Scientist: What surface does this minibinder cover on the outer-membrane lipoprotein LolB from Burkholderiales?

The target is: MPSNPARRTPTMAWPAALPLLAALLAGCATPPPPAGEGAEPAWSGRLALLVQAEPPQRASVAFDLRGRPQRGELLLSGPLGQTLAQVRWDEAGAWLQRPDGTAERHPDMAALTEALTGAALPLAALFDWLDGRPTEVAGWKLLDLDAAAGRLHARRHAPAPLVDLRVAWQPGRP

The 66-residue starting binder is: SFRERVIEILYELYQEMMARVYERILERAARRGGDDDEDDFDELMRAMDEYDREMRRLYDYLMENA

The predicted pose of the binder on its target:
């Protein structure tokens, strides 16, 4: 029953389509030397997340990620370019800004991602995987990683619930 | 506003459509014994591209004909 109210309301999937001017870096430069010092690492693409809880949590969104495991920013966007969530973190904590203008503070990104999706996500490993480094994470299996093609598939088998994460991004940034 | 309501409805529709694709992929993987396939990843990402364009087309139509 896809029109069941439980699917519409009690889940965190309330992206109100409020406009937020995204602080997206327009950092694509034609063939510079490898970007290093003046620009922090950045990736843009799409992700699909499944958390096999009761009820299941699913999201398919566009993302813009920049920074490093200790400090960074993540913007999640819907199919029409609308901001769904803006996340920032540093060593003091993690902050989520919702489309309605309210903000949530969490002790770290593991807590924030668990609150947002129902499962703590391995942020440091995600940065490694996006760089093409196949870092092992307890409880996770890296099913596919091809940074030259911009594809990542990782699955958490423990603890429950099962998590399936797929990410696609544009490799070899022009 | 009407614009904001349209965006919200189309977002919900998009997620429903993508959920069906994901469920089909998972059912096929289960029939194969649980192993994933590169074709499944490609199918999911192509569906995201296709449905992004469809949402844009529907949005443009509704804004022009409202």
């Amino acid at each position: 029953m896809p029109s069941n109210p439980a699917r519409r309301t009690p889940t965190m999937a309330w992206p109100a389509a409020l406009p937020l001017l995204a602080a997206l870096l327009a950092g694509c430069a034609t063939p510079p030397p490898p970007a290093g010092e003046g620009a922090e690492p950045a990736w843009s693409g799409r992700l699909a997340l499944l958390v096999q809880a009761e009820p299941p949590q699913r999201a398919s969104v566009a993302f813009d990620l920049r920074g490093r495991p200790q400090r960074g920013e993540l913007l999640l966007s819907g199919p029409l370019g609308q901001t769904l969530a803006q996340v920032r973190w540093d060593e003091a904590g993690a902050w989520l800004q919702r489309p309605d203008g309210t903000a949530e503070r969490h002790p770290d990104m593991a807590a924030l991602t668990e609150a947002l999706t129902g499962a703590a996500l391995p942020l440091a490993a995600l940065f490694d995987w996006l760089d093409g480094r196949p870092t092992e994470v307890a409880g996770w299996k890296l099913l596919d990683l091809d940074a030259a093609a911009g594809r990542l598939h990782a699955r958490r088998h423990a603890p429950a619930p099962l998590v399936d994460l797929r990410v696609a991004w544009q490799p070899g940034r022009p | 506003s009407f614009r904001e309501r349209v965006i919200e409805i189309l977002y919900e529709l998009y997620q429903e459509m993508m959920a069906r694709v994901y469920e089909r992929i998972l059912e096929r993987a289960a029939r194969r014994g649980g192993d994933d396939d590169e074709d499944d990843f490609d199918e999911l990402m192509r569906a995201m591209d296709e449905y992004d364009r469809e949402m844009r087309r529907l949005y443009d139509y509704l804004m022009e004909n409202a």

Colleague: Its two helices lie across a sheet where small and nonpolar target residues, including A48, L50 and A168, sit among the arginines R46, R58, R151 and R166. They also cover the target loop carrying P79 and L80. All structures and outcomes here are computed predictions, so real binding may differ.

Scientist: What happens with E38R, R56F and Y59V together in the binder's second helix?

Colleague: The mutant is a poorer predicted binder, so the starting design stays. R38 replaces a repulsion from target D144 with salt bridges to D144 and D146, but lies against the positive R151. F56 and V59 still touch target L80, although the hydrogen bond from R56 to its backbone disappears, as does one from binder M48 to target R46. Any of the three substitutions could be responsible.

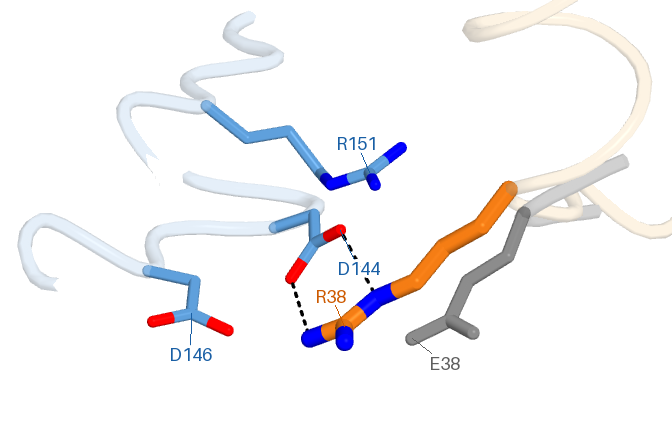
E38R beside target D144, D146 and R151, with the old side chain gray, the new one orange and target residues blue. Only one of the repeated predictions is pictured each time, with dashes for its possible hydrogen bonds; the text counts only contacts that most of the models share.

Scientist: And M45F, in the same helix?

Colleague: It is predicted to strengthen binding and is carried forward. Methionine rests on target R166 and A168; phenylalanine keeps both and adds R46, L47 and V167. The broad ring probably covers this patch of sheet more fully, including the nonpolar stems of the arginines.

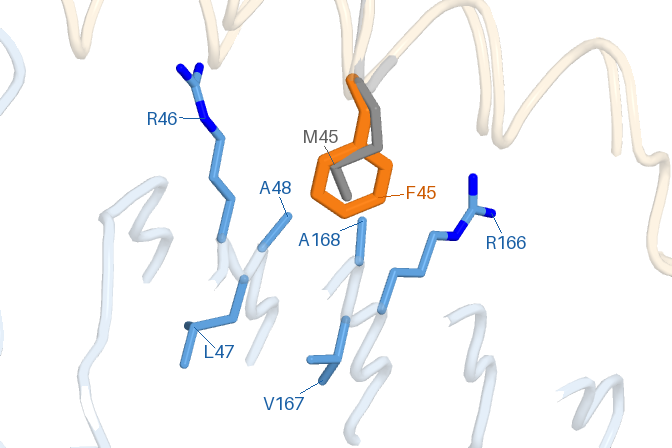
M45F with target R46, L47, R166, V167 and A168.

Scientist: What does Y11T do in the first helix?

Colleague: Predicted binding is about the same, so tyrosine stays. Threonine keeps the contact with target P79, gives up G78 and L84, and hydrogen-bonds to Q82. The new bond may offset the lost packing.

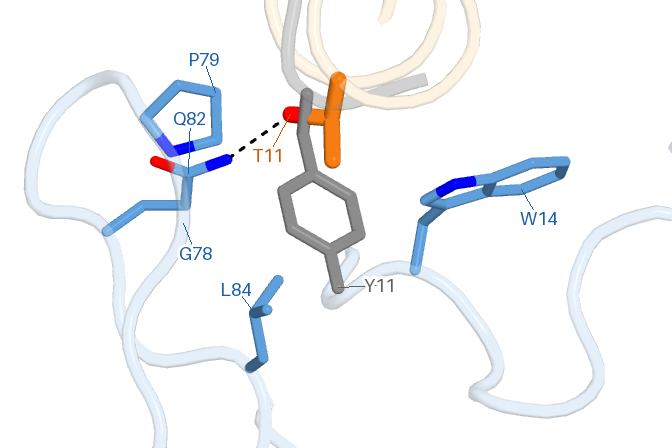
Y11T with target G78, P79, Q82 and L84.

Scientist: How about E8F, one turn earlier?

Colleague: It makes no real difference to predicted binding and is set aside. Glutamate only grazes target W14, and the ring finds no lasting partner.

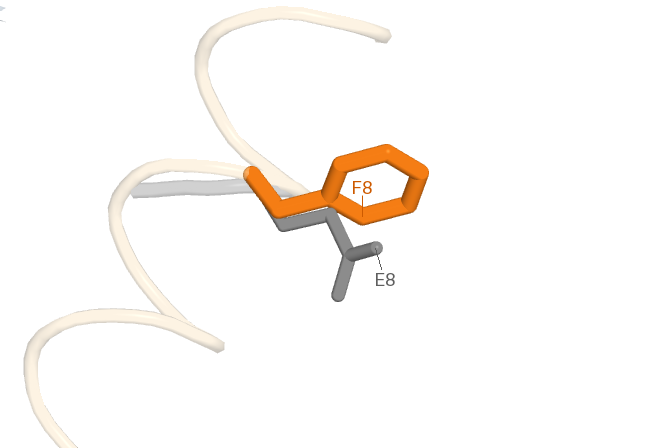
E8F, with the old binder overlaid on the new pose and no target residue close enough to draw.

Scientist: What about combining E4W and L26F in the first helix with M48E in the second?

Colleague: That is predicted to weaken binding greatly, and none is kept. W4 gains a contact with target Q82, while F26 keeps L50 and adds Q52 and L162. Binder M48 lies against target R46, S60 and V61; glutamate forms a salt bridge with R46 and a hydrogen bond with S60, but leaves V61. Binder F45 also loses target L47, among other losses. Burying a charge at position 48 may cost more than those bonds repay, though this mutant cannot single out a cause.

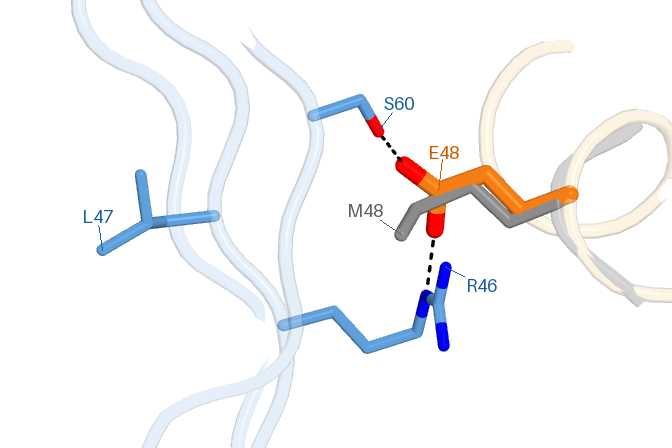
M48E with target R46, L47 and S60, the old binder overlaid on the new pose.

Scientist: What comes of Y22F in the first helix?

Colleague: It gives a better predicted binder, which becomes the best design so far. Removing the hydroxyl sacrifices a hydrogen bond to target D164, but the ring stays on A48 and L50 and now meets R58. Binder F45 also reaches target A48. This largely nonpolar patch seems to suit a ring with no hydroxyl to pull out of water.

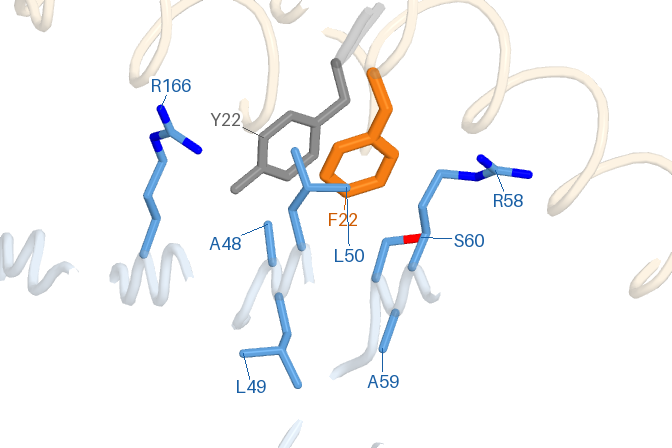
Y22F with target A48, L49, L50 and R58.

Scientist: And E23D, next door?

Colleague: Predicted binding holds level, and E23 stays. Aspartate makes a salt bridge with target R58, whereas glutamate has no stable partner in the best design so far. The contacts do not explain why this brings no gain.

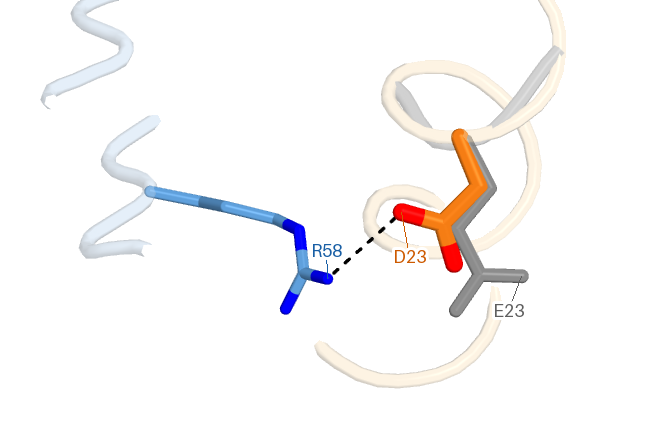
E23D with target R58.

Scientist: What does E38Q do?

Colleague: It leaves predicted binding essentially unchanged and is not adopted. Glutamate only brushes target R151, while glutamine hydrogen-bonds to both R151 and D144. Such bonds may merely replace bonds to water.

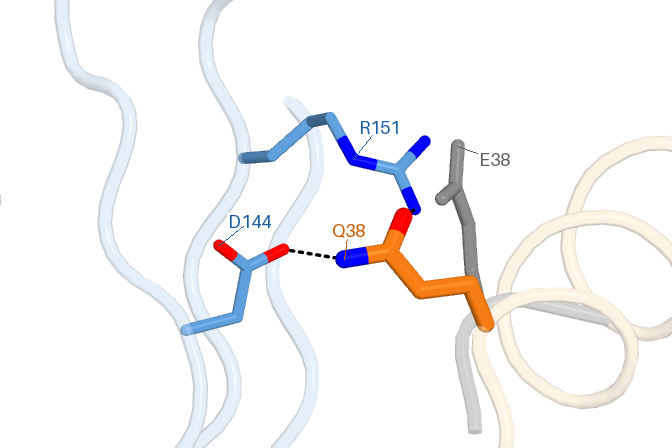
E38Q with target D144 and R151, the old binder overlaid on the new pose.

Scientist: How do E4A, L26E and A29R fare together in the first helix?

Colleague: They are predicted to strengthen binding, and all three join the best design so far. Position 4 has no regular target contact with either side chain. E26 preserves leucine's contact with target L50 and adds a hydrogen bond to Q52, while binder F22 gains target L49. Those additions may help, but E26 also approaches the target's negative D164, and R29, replacing an uninvolved alanine, nears its positive R155. The contacts explain the gain only partly.

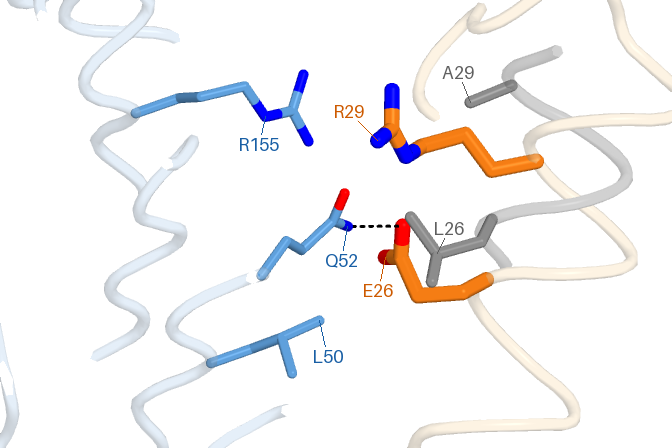
L26E and A29R with target L50, Q52 and R155.

Scientist: What if A4E restores the original glutamate?

Colleague: The mutant is an equally good predicted binder, and A4 remains. Neither residue engages the target consistently, which suggests that the preceding gain comes from L26E, A29R or both.

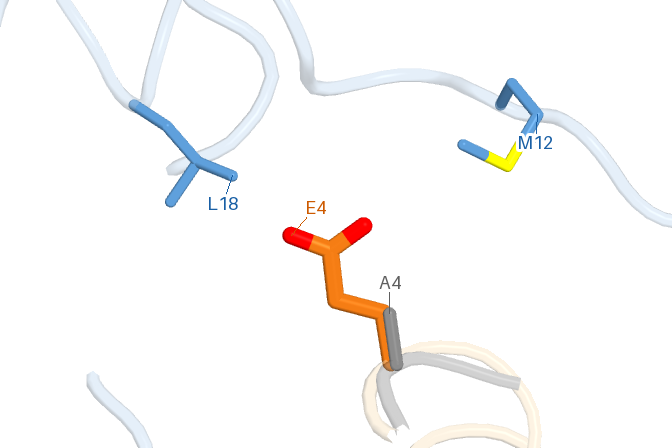
A4E with target M12 and L18, the old binder overlaid on the new pose.

Scientist: And L44Q in the second helix?

Colleague: Predicted binding hardly moves, so leucine stays. Both side chains lie against target A48 and R166, and glutamine's methylene groups may stand in for leucine. Extra contacts from the binder's nearby phenylalanines bring no evident benefit.

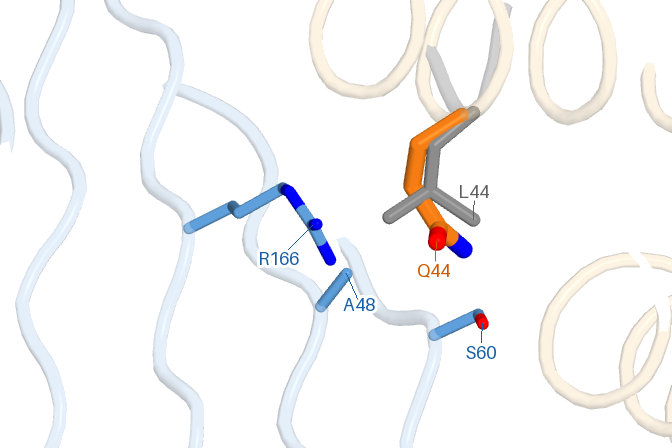
L44Q with target A48, S60 and R166.

Scientist: Does E8D change anything?

Colleague: Predicted binding is much the same, and E8 is retained. Neither acid holds on to the target, so shortening the side chain probably has little to disturb.

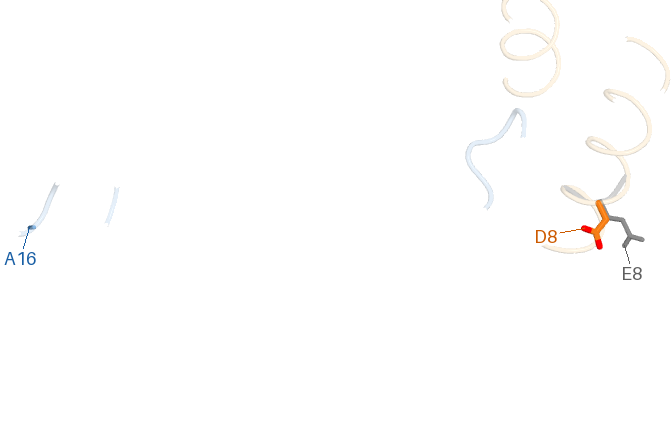
E8D with target A16.

Scientist: What about reversing a charge in the second helix with D52K?

Colleague: That is neutral for predicted binding and is not carried forward. Lysine rests on target P79, as aspartate does. Binder Y14 and F45 gain hydrogen bonds to target S60 and R46, respectively, while binder M55 loses target P79, so the changes may balance.

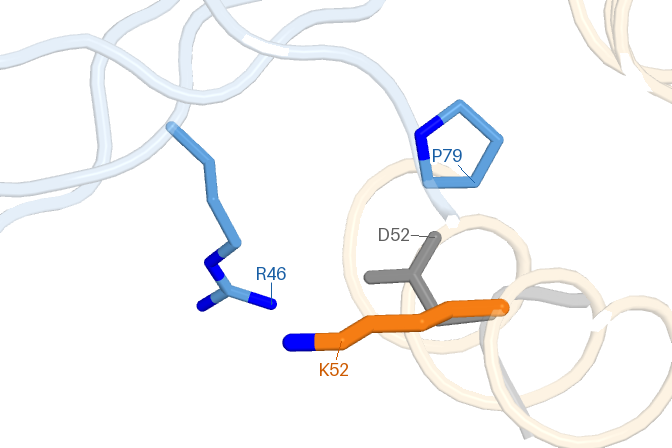
D52K with target R46 and P79.

Scientist: And the charge reversal E8R?

Colleague: It yields a comparable predicted binder, so glutamate stays. Arginine likewise finds no steady partner. With phenylalanine and aspartate also tolerated, position 8 appears to lie outside the working interface.

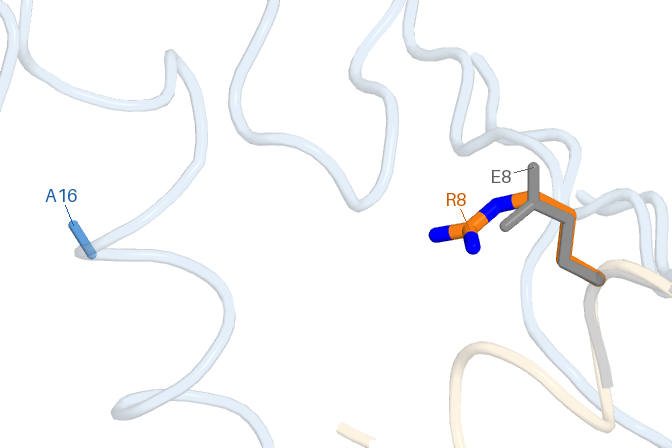
E8R with target A16.

Scientist: How does E38Y fare?

Colleague: Binding is predicted to stay about level, and the substitution is dropped. Tyrosine turns glutamate's glancing contact with target R151 into packing and hydrogen bonds, one through its own backbone. As with glutamine, extra contacts here seem to count for little.

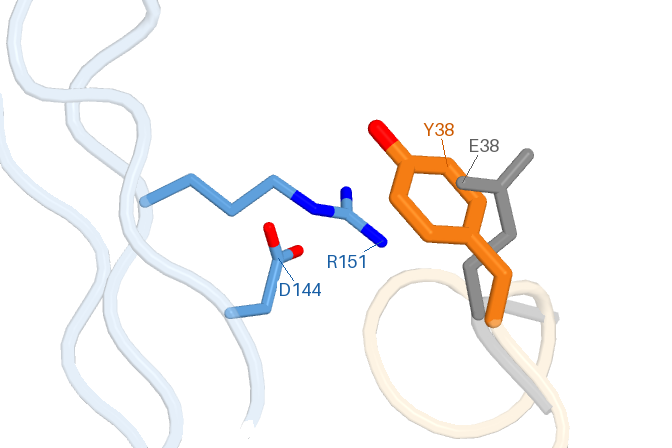
E38Y with target D144 and R151.

Scientist: What happens with F22Y, E23A and F41W together?

Colleague: This mutant is a far poorer predicted binder and is discarded. Y22 hydrogen-bonds to the backbone of target L49 and A59 but no longer packs against A48 or L49. A23 loses the salt bridge that E23 makes with target R58 in the best design so far. In the second helix, W41 keeps target R151, R166 and A168 but loses V167, and binder E26 also loses its bond to target Q52. Tyrosine's earlier disadvantage suggests that F22Y contributes, but each substitution's share is unknown.

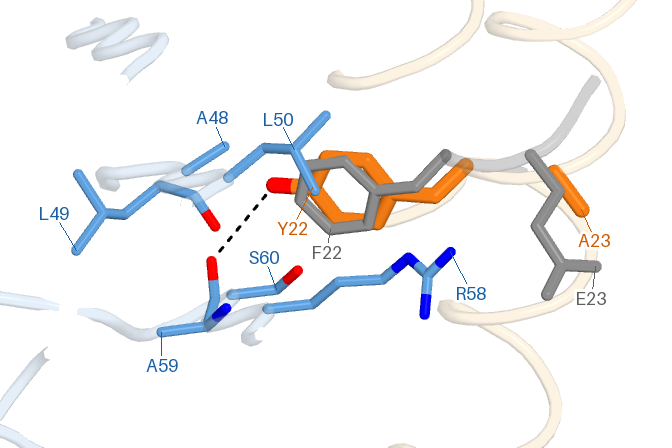
F22Y and E23A with target A48, L49, L50, R58 and A59.

Scientist: Which design comes out best overall?

Colleague: The one carrying E4A, Y22F, L26E, A29R and M45F. It is a far better predicted binder than the start, with a confidently modelled interface.

Its sequence is: SFRARVIEILYELYQEMMARVFERIEERRARRGGDDDEDDFDELFRAMDEYDREMRRLYDYLMENA

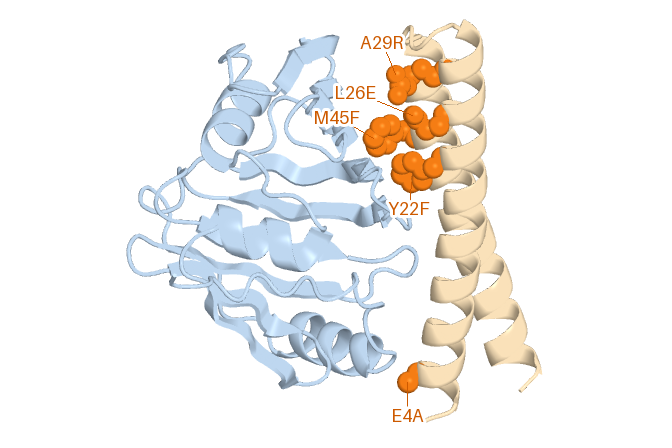
The final complex, with the target pale blue, the binder pale orange and side chains that differ from the start as orange spheres.

Scientist: So what does this target want from a binder?

Colleague: The predictions favor nonpolar cover over the sheet, with phenylalanine at binder positions 22 and 45, each supported by a single substitution, alongside F41 and M48. Binder I7, L10, Y11, Y14, M55 and Y59 surround the target's P79 and L80, while the binder's acidic E23, D42 and D49 pair with target R58, R151 and R46, though most of these are not tested alone. Glutamate at 26 and arginine at 29 are favored as a pair.

Binder positions 4, 8, 11, 44 and 52 tolerate the single substitutions tried, and added hydrogen bonds at 38 offer little. The predictions argue against tyrosine at 22. Less certainly, because these changes come in combinations, they also discourage a charge at 48, tryptophan at 41, removing the acid at 23, arginine at 38, and replacing R56 and Y59 beside target L80.